Reading a Nanobody Interface One Edit at a Time

The target is a heavy-metal-associated domain-containing protein from a Spirochaetaceae bacterium, and the binder is a nanobody whose residues are numbered sequentially along the chain shown.

Target sequence: MEKTLLDMQGGTCTSCSIAIEHFAKRLKGISFVEVDRGKSRIYLEHDGDQANVDKVIEMVQRIGYDAWPAKQAEADQAAPASD
Starting nanobody sequence: QVQLQESGGGLVQAGGSLRLSCAASGSILSDAATGWYRQAPGKQREFVAISLEEETDYAGSVKGRFTISRDNAKNTVYLQMNSLEPEDTAVYYCNVPRRGKEYWGQGTQVTVSA

A model of the two together, with the target as the first chain:
Amino acid sequence: MEKTLLDMQGGTCTSCSIAIEHFAKRLKGISFVEVDRGKSRIYLEHDGDQANVDKVIEMVQRIGYDAWPAKQAEADQAAPASD
Amino acid sequence: QVQLQESGGGLVQAGGSLRLSCAASGSILSDAATGWYRQAPGKQREFVAISLEEETDYAGSVKGRFTISRDNAKNTVYLQMNSLEPEDTAVYYCNVPRRGKEYWGQGTQVTVSA
Repeated sequence: MEKTLLDMQGGTCTSCSIAIEHFAKRLKGISFVEVDRGKSRIYLEHDGDQANVDKVIEMVQRIGYDAWPAKQAEADQAAPASD
Repeated sequence: QVQLQESGGGLVQAGGSLRLSCAASGSILSDAATGWYRQAPGKQREFVAISLEEETDYAGSVKGRFTISRDNAKNTVYLQMNSLEPEDTAVYYCNVPRRGKEYWGQGTQVTVSA
């Protein structure tokens, strides 16, 4: 199981975050999704297949946000609590 | 500007069924996420169901009882609610999260009597 952190553009949108969580976790290889609205980040646990992470990014864009991989050094220090 | 109008709420006995409709202005529903949320008195608004293209998902408490569907030709999304329970009593809201913004209807009251 791998963890990936995405940054996303914009402020919080409660229904947008809920849509992201519900549809991203249905994608192949995605086992956990959590949108951190306070930090504008998406936390993913997945099978390590980058194509599935890319599909999450594409789905976020369809909802109207942009998303991209967080910078690795900053993401490591700001990683969410595992739960 | 997106406008959403819910309808179909009302009073129903436990075990009964009700169908909510949400009509949207323009062709927004064909390529947008659309969803239903509800808020019971004294509680936070909670997720009920969502649809994006051909994908749907539901809150665990309504799975198997509620069905979201949509008619893109009529620019309308529906929530079919079966096997209603008093705990389903709430104001139900239609929602479209689009382009970093979210649009809500005014809500429709659903009351389920024991």

Every structure and every binding effect described here was computed; none was measured in a laboratory.

The first mutant carries L52Y/D57Y/N95H/G100D, two edits in CDR2 and two in CDR3. Affinity annotation: a predicted decline from the starting design, which stays the working design. There, the binder's Leu52 packs against the target's Phe23, Asp57 hydrogen-bonds to His22 and lies against Arg26, Asn95 hydrogen-bonds to Ser15, and Gly100 only grazes Cys13 and Tyr65. The mutant's model is too uncertain to show what replaces these contacts. Losing the acid beside Arg26 may contribute, but four edits came together and none can be singled out.

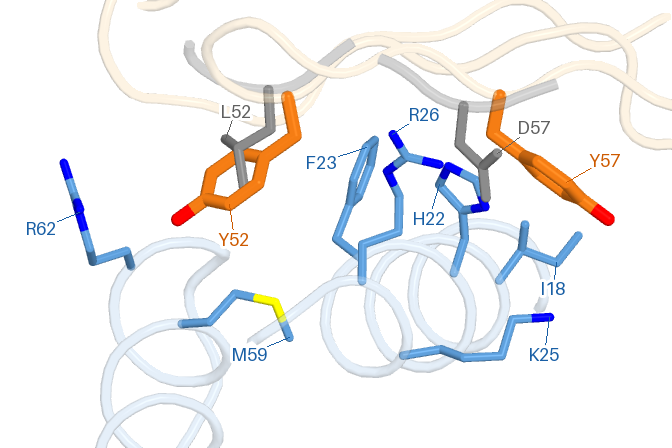
L52Y and D57Y near the target's His22, Phe23 and Arg26, with the old side chains in gray, the new ones in orange and the target's residues in blue. Here and below, any dashes link polar atoms that lie close in one sampled model; the text follows the consensus of the predictions, so the two can differ.

The next mutant changes CDR2 with I50V/T56I and CDR3 with N95M/G100S. Binding is predicted to worsen, so the starting design is kept. In it, the binder's Ile50 sits against the target's Ala19 and Phe23, the backbone of Thr56 hydrogen-bonds to Arg26, and Asn95 hydrogen-bonds to Ser15. The mutant again lacks a trustworthy pose. One possible cause is Met95, whose nonpolar side chain is a poor substitute for asparagine's hydrogen bond, though the other edits may matter as much.

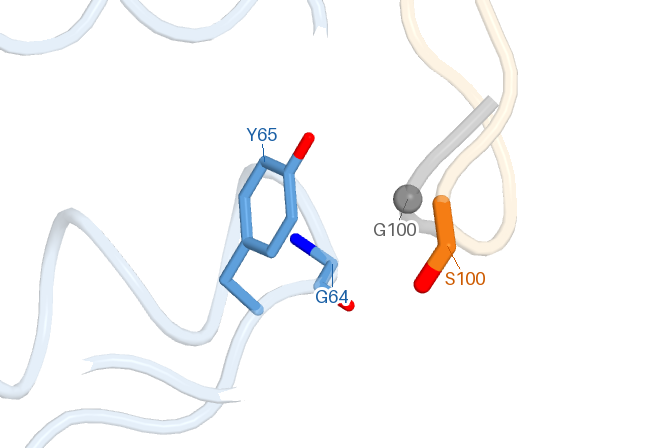
G100S near the target's Gly64 and Tyr65, with the variant laid onto the earlier design's pose.

Another mutant combines I50N/T56I in CDR2 with R99L/G100D in CDR3. The binder bearing these edits is predicted to underperform the working design, which remains unchanged. Ile50 gives up a greasy side chain facing the target's Ala19 and Phe23 for a polar one, which plausibly suits that surface less well. Arg99 had made only passing contact with Ile63 and Gly64, and Gly100 with Cys13 and Tyr65. No reliable pose shows where the new side chains go, and the edits' separate effects remain unknown.

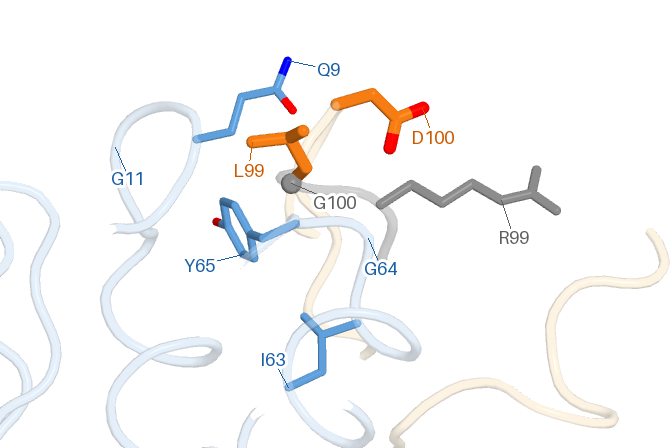
R99L and G100D near the target's Gln9, Ile63, Gly64 and Tyr65.

I28S/D31N/G100R pairs two CDR1 edits with one in CDR3. For this variant, predicted binding to the target probably persists unchanged, and the working design is not replaced. Neither Ile28 nor Asp31 had a steady target contact. Ser28 gains none, while Asn31 lightly touches the target's Arg62. Arg100 loses even the slight contact that Gly100 had with Cys13 and Tyr65. With so little interface altered, a flat result is reasonable.

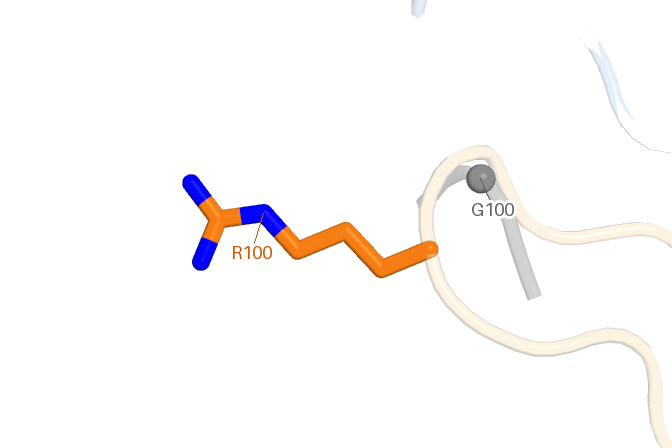
G100R, with the old binder laid onto the new pose and no target residue close enough to be drawn.

The single edit Y58A shortens a large aromatic side chain in CDR2 to a methyl group. Looking at Y58A, the predicted binding verdict is neutral, and the working design stays as it was. Neither Tyr58 nor Ala58 makes a steady contact with the target. The likely reason is simply that this side chain lies outside the working interface.

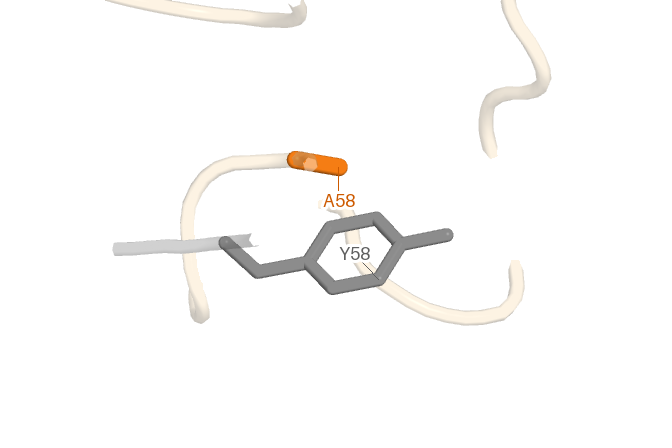
Y58A, with no target residue close enough to be drawn.

S51R/P97I/G100R changes one CDR2 residue and two in CDR3. The mutation set is predicted to boost affinity for the target, and all three edits enter the working design. Residue 51 only brushes the target's Phe23 before and after. Ile97 keeps proline's packing against Ser15 and Cys16. Arg100 now lies against Gly64 and Tyr65, where its long side chain may offer more surface than glycine. Yet G100R brought no gain in its earlier combination, so it cannot claim this one alone.

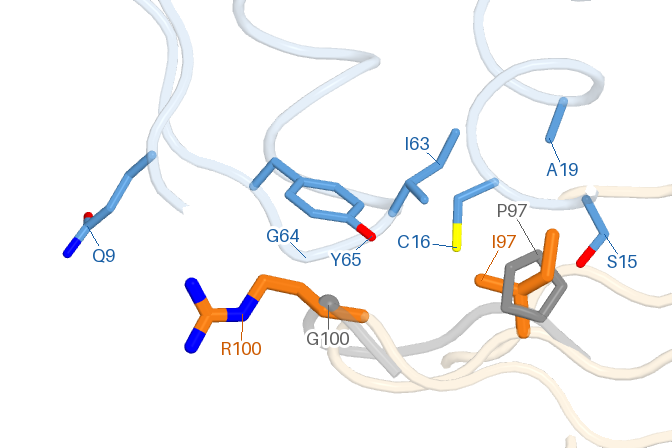
P97I and G100R near the target's Ser15, Cys16, Gly64 and Tyr65.

The next mutant makes CDR2 less charged with L52I/E53I/E55Q and adds R99L in CDR3. Affinity annotation: no predicted departure from the working design, which is retained. The binder's Glu53 and Glu55 lose their salt bridges with the target's Arg62 and Arg26. In return, Ile52 reaches Ala19 and Met59 as well as Phe23, Ile53 packs on Phe23, Met59 and Arg62, and the backbones of Leu99 and Ile63 hydrogen-bond. Added nonpolar contact may offset the lost charge pairing.

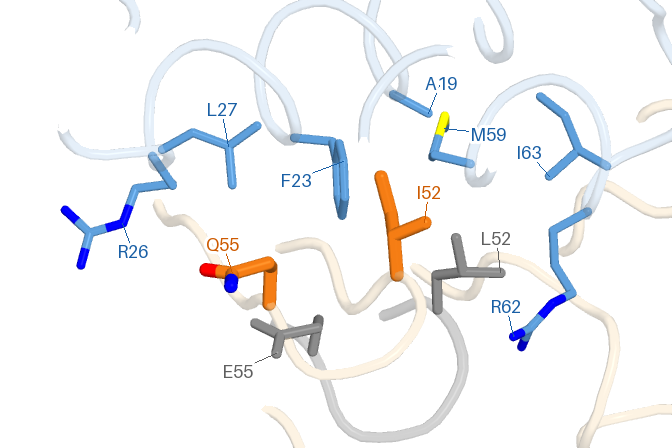
L52I and E55Q near the target's Ala19, Phe23, Arg26, Met59 and Arg62.

D31R/E53D/D57Y spans CDR1 and CDR2. Binding is predicted to worsen by a large margin, and the edits are dropped. In the working design Asp31 has no steady contact, Glu53 pairs with the target's Arg62, and Asp57 hydrogen-bonds to His22 and forms a salt bridge with Arg26. Asp53 keeps its charge, but Tyr57 cannot pair with Arg26 in that way, and Arg31 adds positive charge to a binder facing a basic surface. That shift in charge may explain the drop, though the new pose is unclear and the edits are not separated.

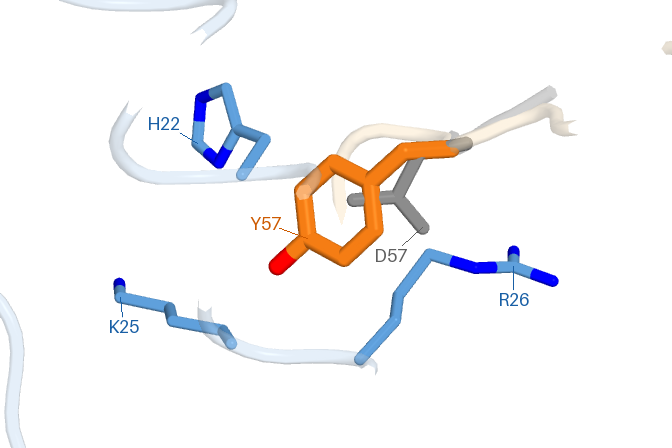
D57Y near the target's His22, Lys25 and Arg26.

A33V is a small enlargement within CDR1. The binder bearing it is predicted to outperform the working design, and Val33 is carried forward. Ala33 had no steady target contact, whereas Val33 packs on the target's Ile63. The binder's Glu55 also gains a salt bridge with Arg62. Because this edit stands alone, the predicted gain belongs to it, probably through the added nonpolar contact.

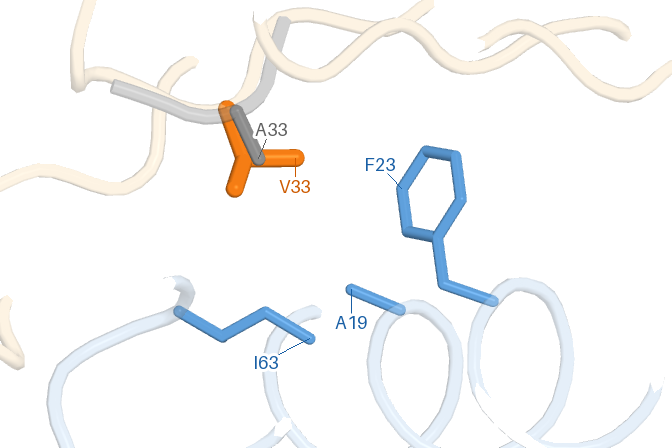
A33V near the target's Ala19, Phe23 and Ile63.

E53S/E55M/T56R/D57E rewrites four neighboring CDR2 positions. For this variant, predicted binding to the target probably deteriorates, so the working design keeps its original loop. Ser53 and Met55 both lose salt bridges to the target's Arg62, although Met55 still packs on Phe23. Arg56 preserves the backbone hydrogen bond to Arg26. Glu57 keeps the salt bridge with Arg26 but not the hydrogen bond to His22. Fewer acids facing Arg62 is a plausible cause, without proving which edit does the damage.

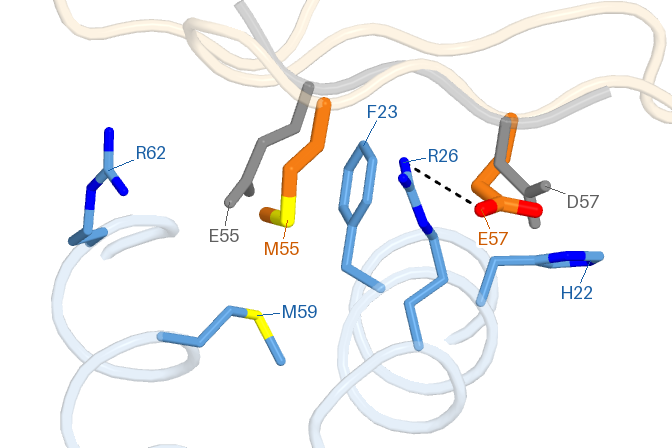
E55M and D57E near the target's His22, Phe23, Arg26 and Arg62.

E102Q, in CDR3, swaps an acid for a neutral side chain of nearly the same size. Looking at E102Q, the predicted binding verdict is strongly unfavorable, and Glu102 stays. Gln102 still packs on the target's Cys13 and hydrogen-bonds to Ser15, but loses the hydrogen bond to Ser15's backbone. Farther away, Glu55 loses its salt bridge with Arg62. Since size barely changes, the negative charge itself probably matters here.

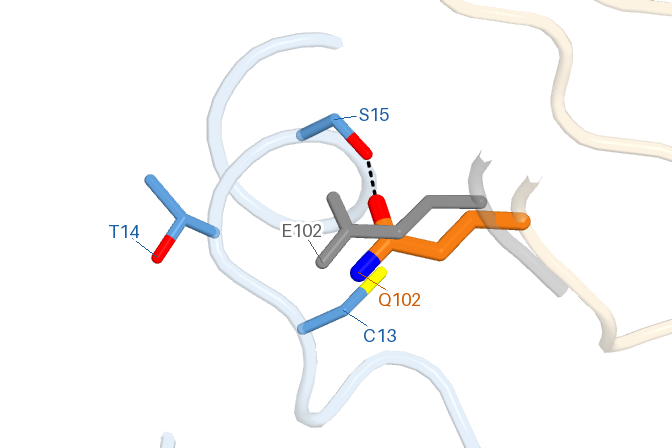
E102Q near the target's Cys13, Thr14 and Ser15.

E55W/D57L/R100D alters two CDR2 positions and one in CDR3. The combined mutation is predicted to compromise affinity for the target severely, and the working design stands. It has Glu55 paired with the target's Arg62, Asp57 paired with Arg26, and Arg100 packed on Gln9, Gly64 and Tyr65. Trp55 and Leu57 remove both negative charges, a likely liability beside two arginines. The pose is too doubtful to trace new contacts, and R100D may share the blame.

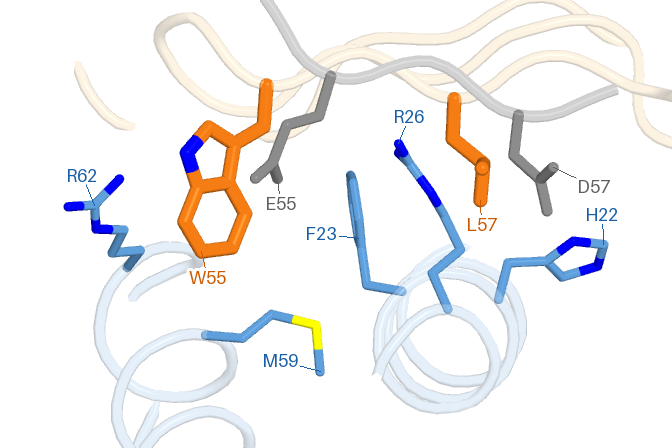
E55W and D57L near the target's His22, Phe23, Arg26 and Arg62.

E53W/E55W/E102S replaces three acids, two in CDR2 and one in CDR3. Affinity annotation: a large predicted decline from the working design, which is left intact. Glu53 and Glu55 had both paired with the target's Arg62, while Glu102 had packed on Cys13 and hydrogen-bonded to Ser15. No dependable pose reveals what the tryptophans or Ser102 do instead. The loss of three negative charges is a reasonable suspect, but not one that can be pinned to a single position.

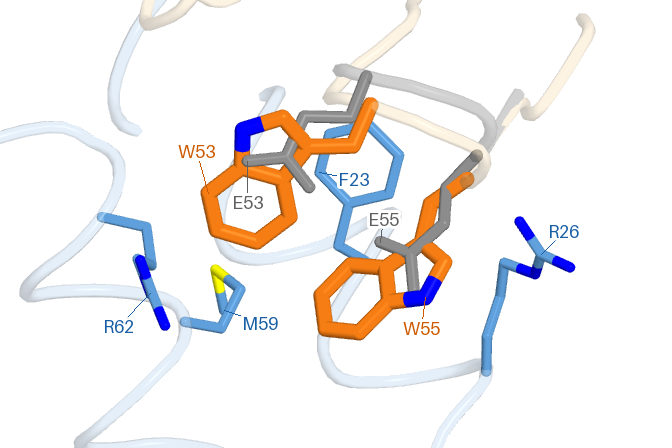
E53W and E55W near the target's Phe23, Arg26, Met59 and Arg62.

I50Y/E55D/I97V makes two changes in CDR2 and one in CDR3. Binding is predicted to worsen greatly, and none of the edits is kept. Yet Tyr50 still packs on the target's Ala19 and Phe23, adds Ile18, and hydrogen-bonds to Ser15's backbone. Asp55 keeps the salt bridge with Arg62, and Val97 keeps its packing on Ser15 and Cys16. The listed contacts do not explain the drop, a reminder that more contacts need not mean better predicted binding.

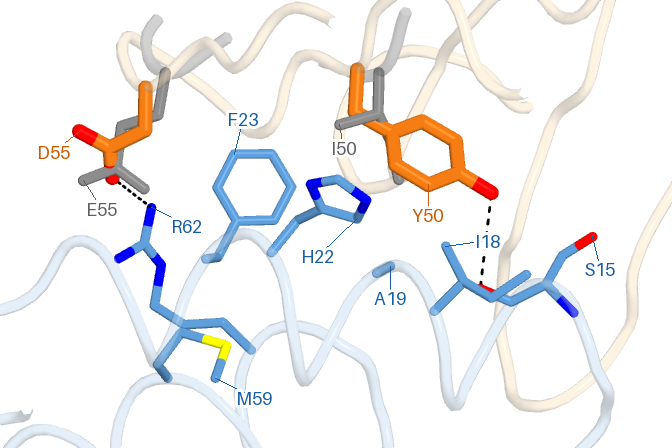
I50Y and E55D near the target's Ser15, Ile18, Ala19, Phe23 and Arg62.

T34A/E55D/T56I/K101R touches CDR1, CDR2 and CDR3. The binder bearing these edits is predicted to outperform the working design, and all four are carried forward. Asp55 preserves the packing on the target's Phe23 and the salt bridge with Arg62. Ile56 preserves the hydrogen bond to Arg26, which comes from the binder's backbone. Residues 34 and 101 have no steady target contact before or after. The contacts therefore do not reveal where the gain comes from, and it cannot be assigned to one edit.

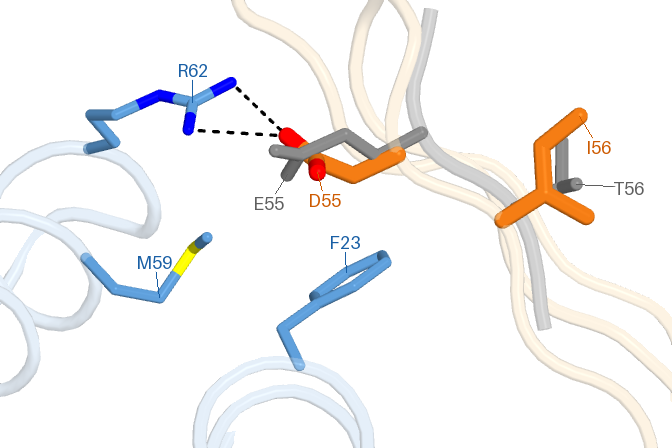
E55D and T56I near the target's Phe23, Met59 and Arg62.

D55F exchanges the new CDR2 acid for an aromatic ring. For this variant, predicted binding to the target probably deteriorates, so Asp55 remains. Phe55 packs on the target's Phe23 and Arg62, and the neighboring Glu54 picks up a salt bridge with Arg62. Even so, the prediction falls, which suggests that an aromatic side chain does not make up for the acid at position 55 itself.

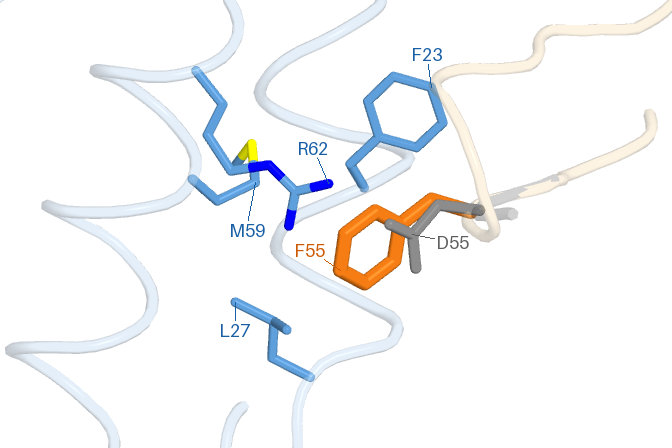
D55F near the target's Phe23, Leu27, Met59 and Arg62.

The best design overall is therefore the one carrying S51R/P97I/G100R, A33V and T34A/E55D/T56I/K101R. It is predicted to bind far better than the starting nanobody.

Best design sequence: QVQLQESGGGLVQAGGSLRLSCAASGSILSDAVAGWYRQAPGKQREFVAIRLEEDIDYAGSVKGRFTISRDNAKNTVYLQMNSLEPEDTAVYYCNVIRRRREYWGQGTQVTVSA

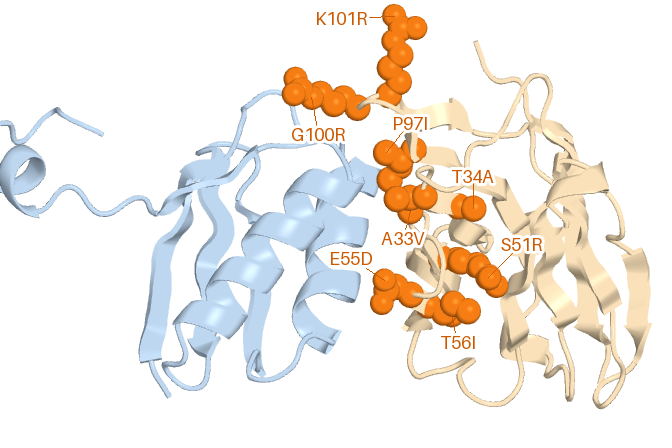
The whole final complex, with the target in pale blue, the binder in pale orange and the side chains that differ from the start as orange spheres.

Taken together, the predictions favor a binder that answers this target's basic, greasy surface in kind. Acids belong opposite Arg26 and Arg62: Asp57 for the first, Glu53 and Asp55 for the second. At 55 the single edit to phenylalanine supports this directly, while 53 and 57 were tested only in groups. The charge rule is not absolute, since one mutant that neutralized 53 and 55 held steady while gaining nonpolar contacts. Glu102, beside Cys13 and Ser15, has the clearest support of all and is best left alone.

Nonpolar side chains suit the patch around Ile18, Ala19, Phe23 and Ile63. Val33 is backed by a single edit; Ile50 and Leu52 fit the same pattern, with Tyr37 and Phe47 from the framework alongside. Every replacement tried at 50 came in a losing group, so changes there warrant caution. Asn95 keeps a polar contact with Ser15, and Ile97 packs beside it. Arginine at 100 can lie against Gly64 and Tyr65, whereas aspartate there appeared only in losing groups. The choices to avoid are removing acids near the arginines, putting polar groups against the greasy patch, and trusting a bulky aromatic to replace a charge.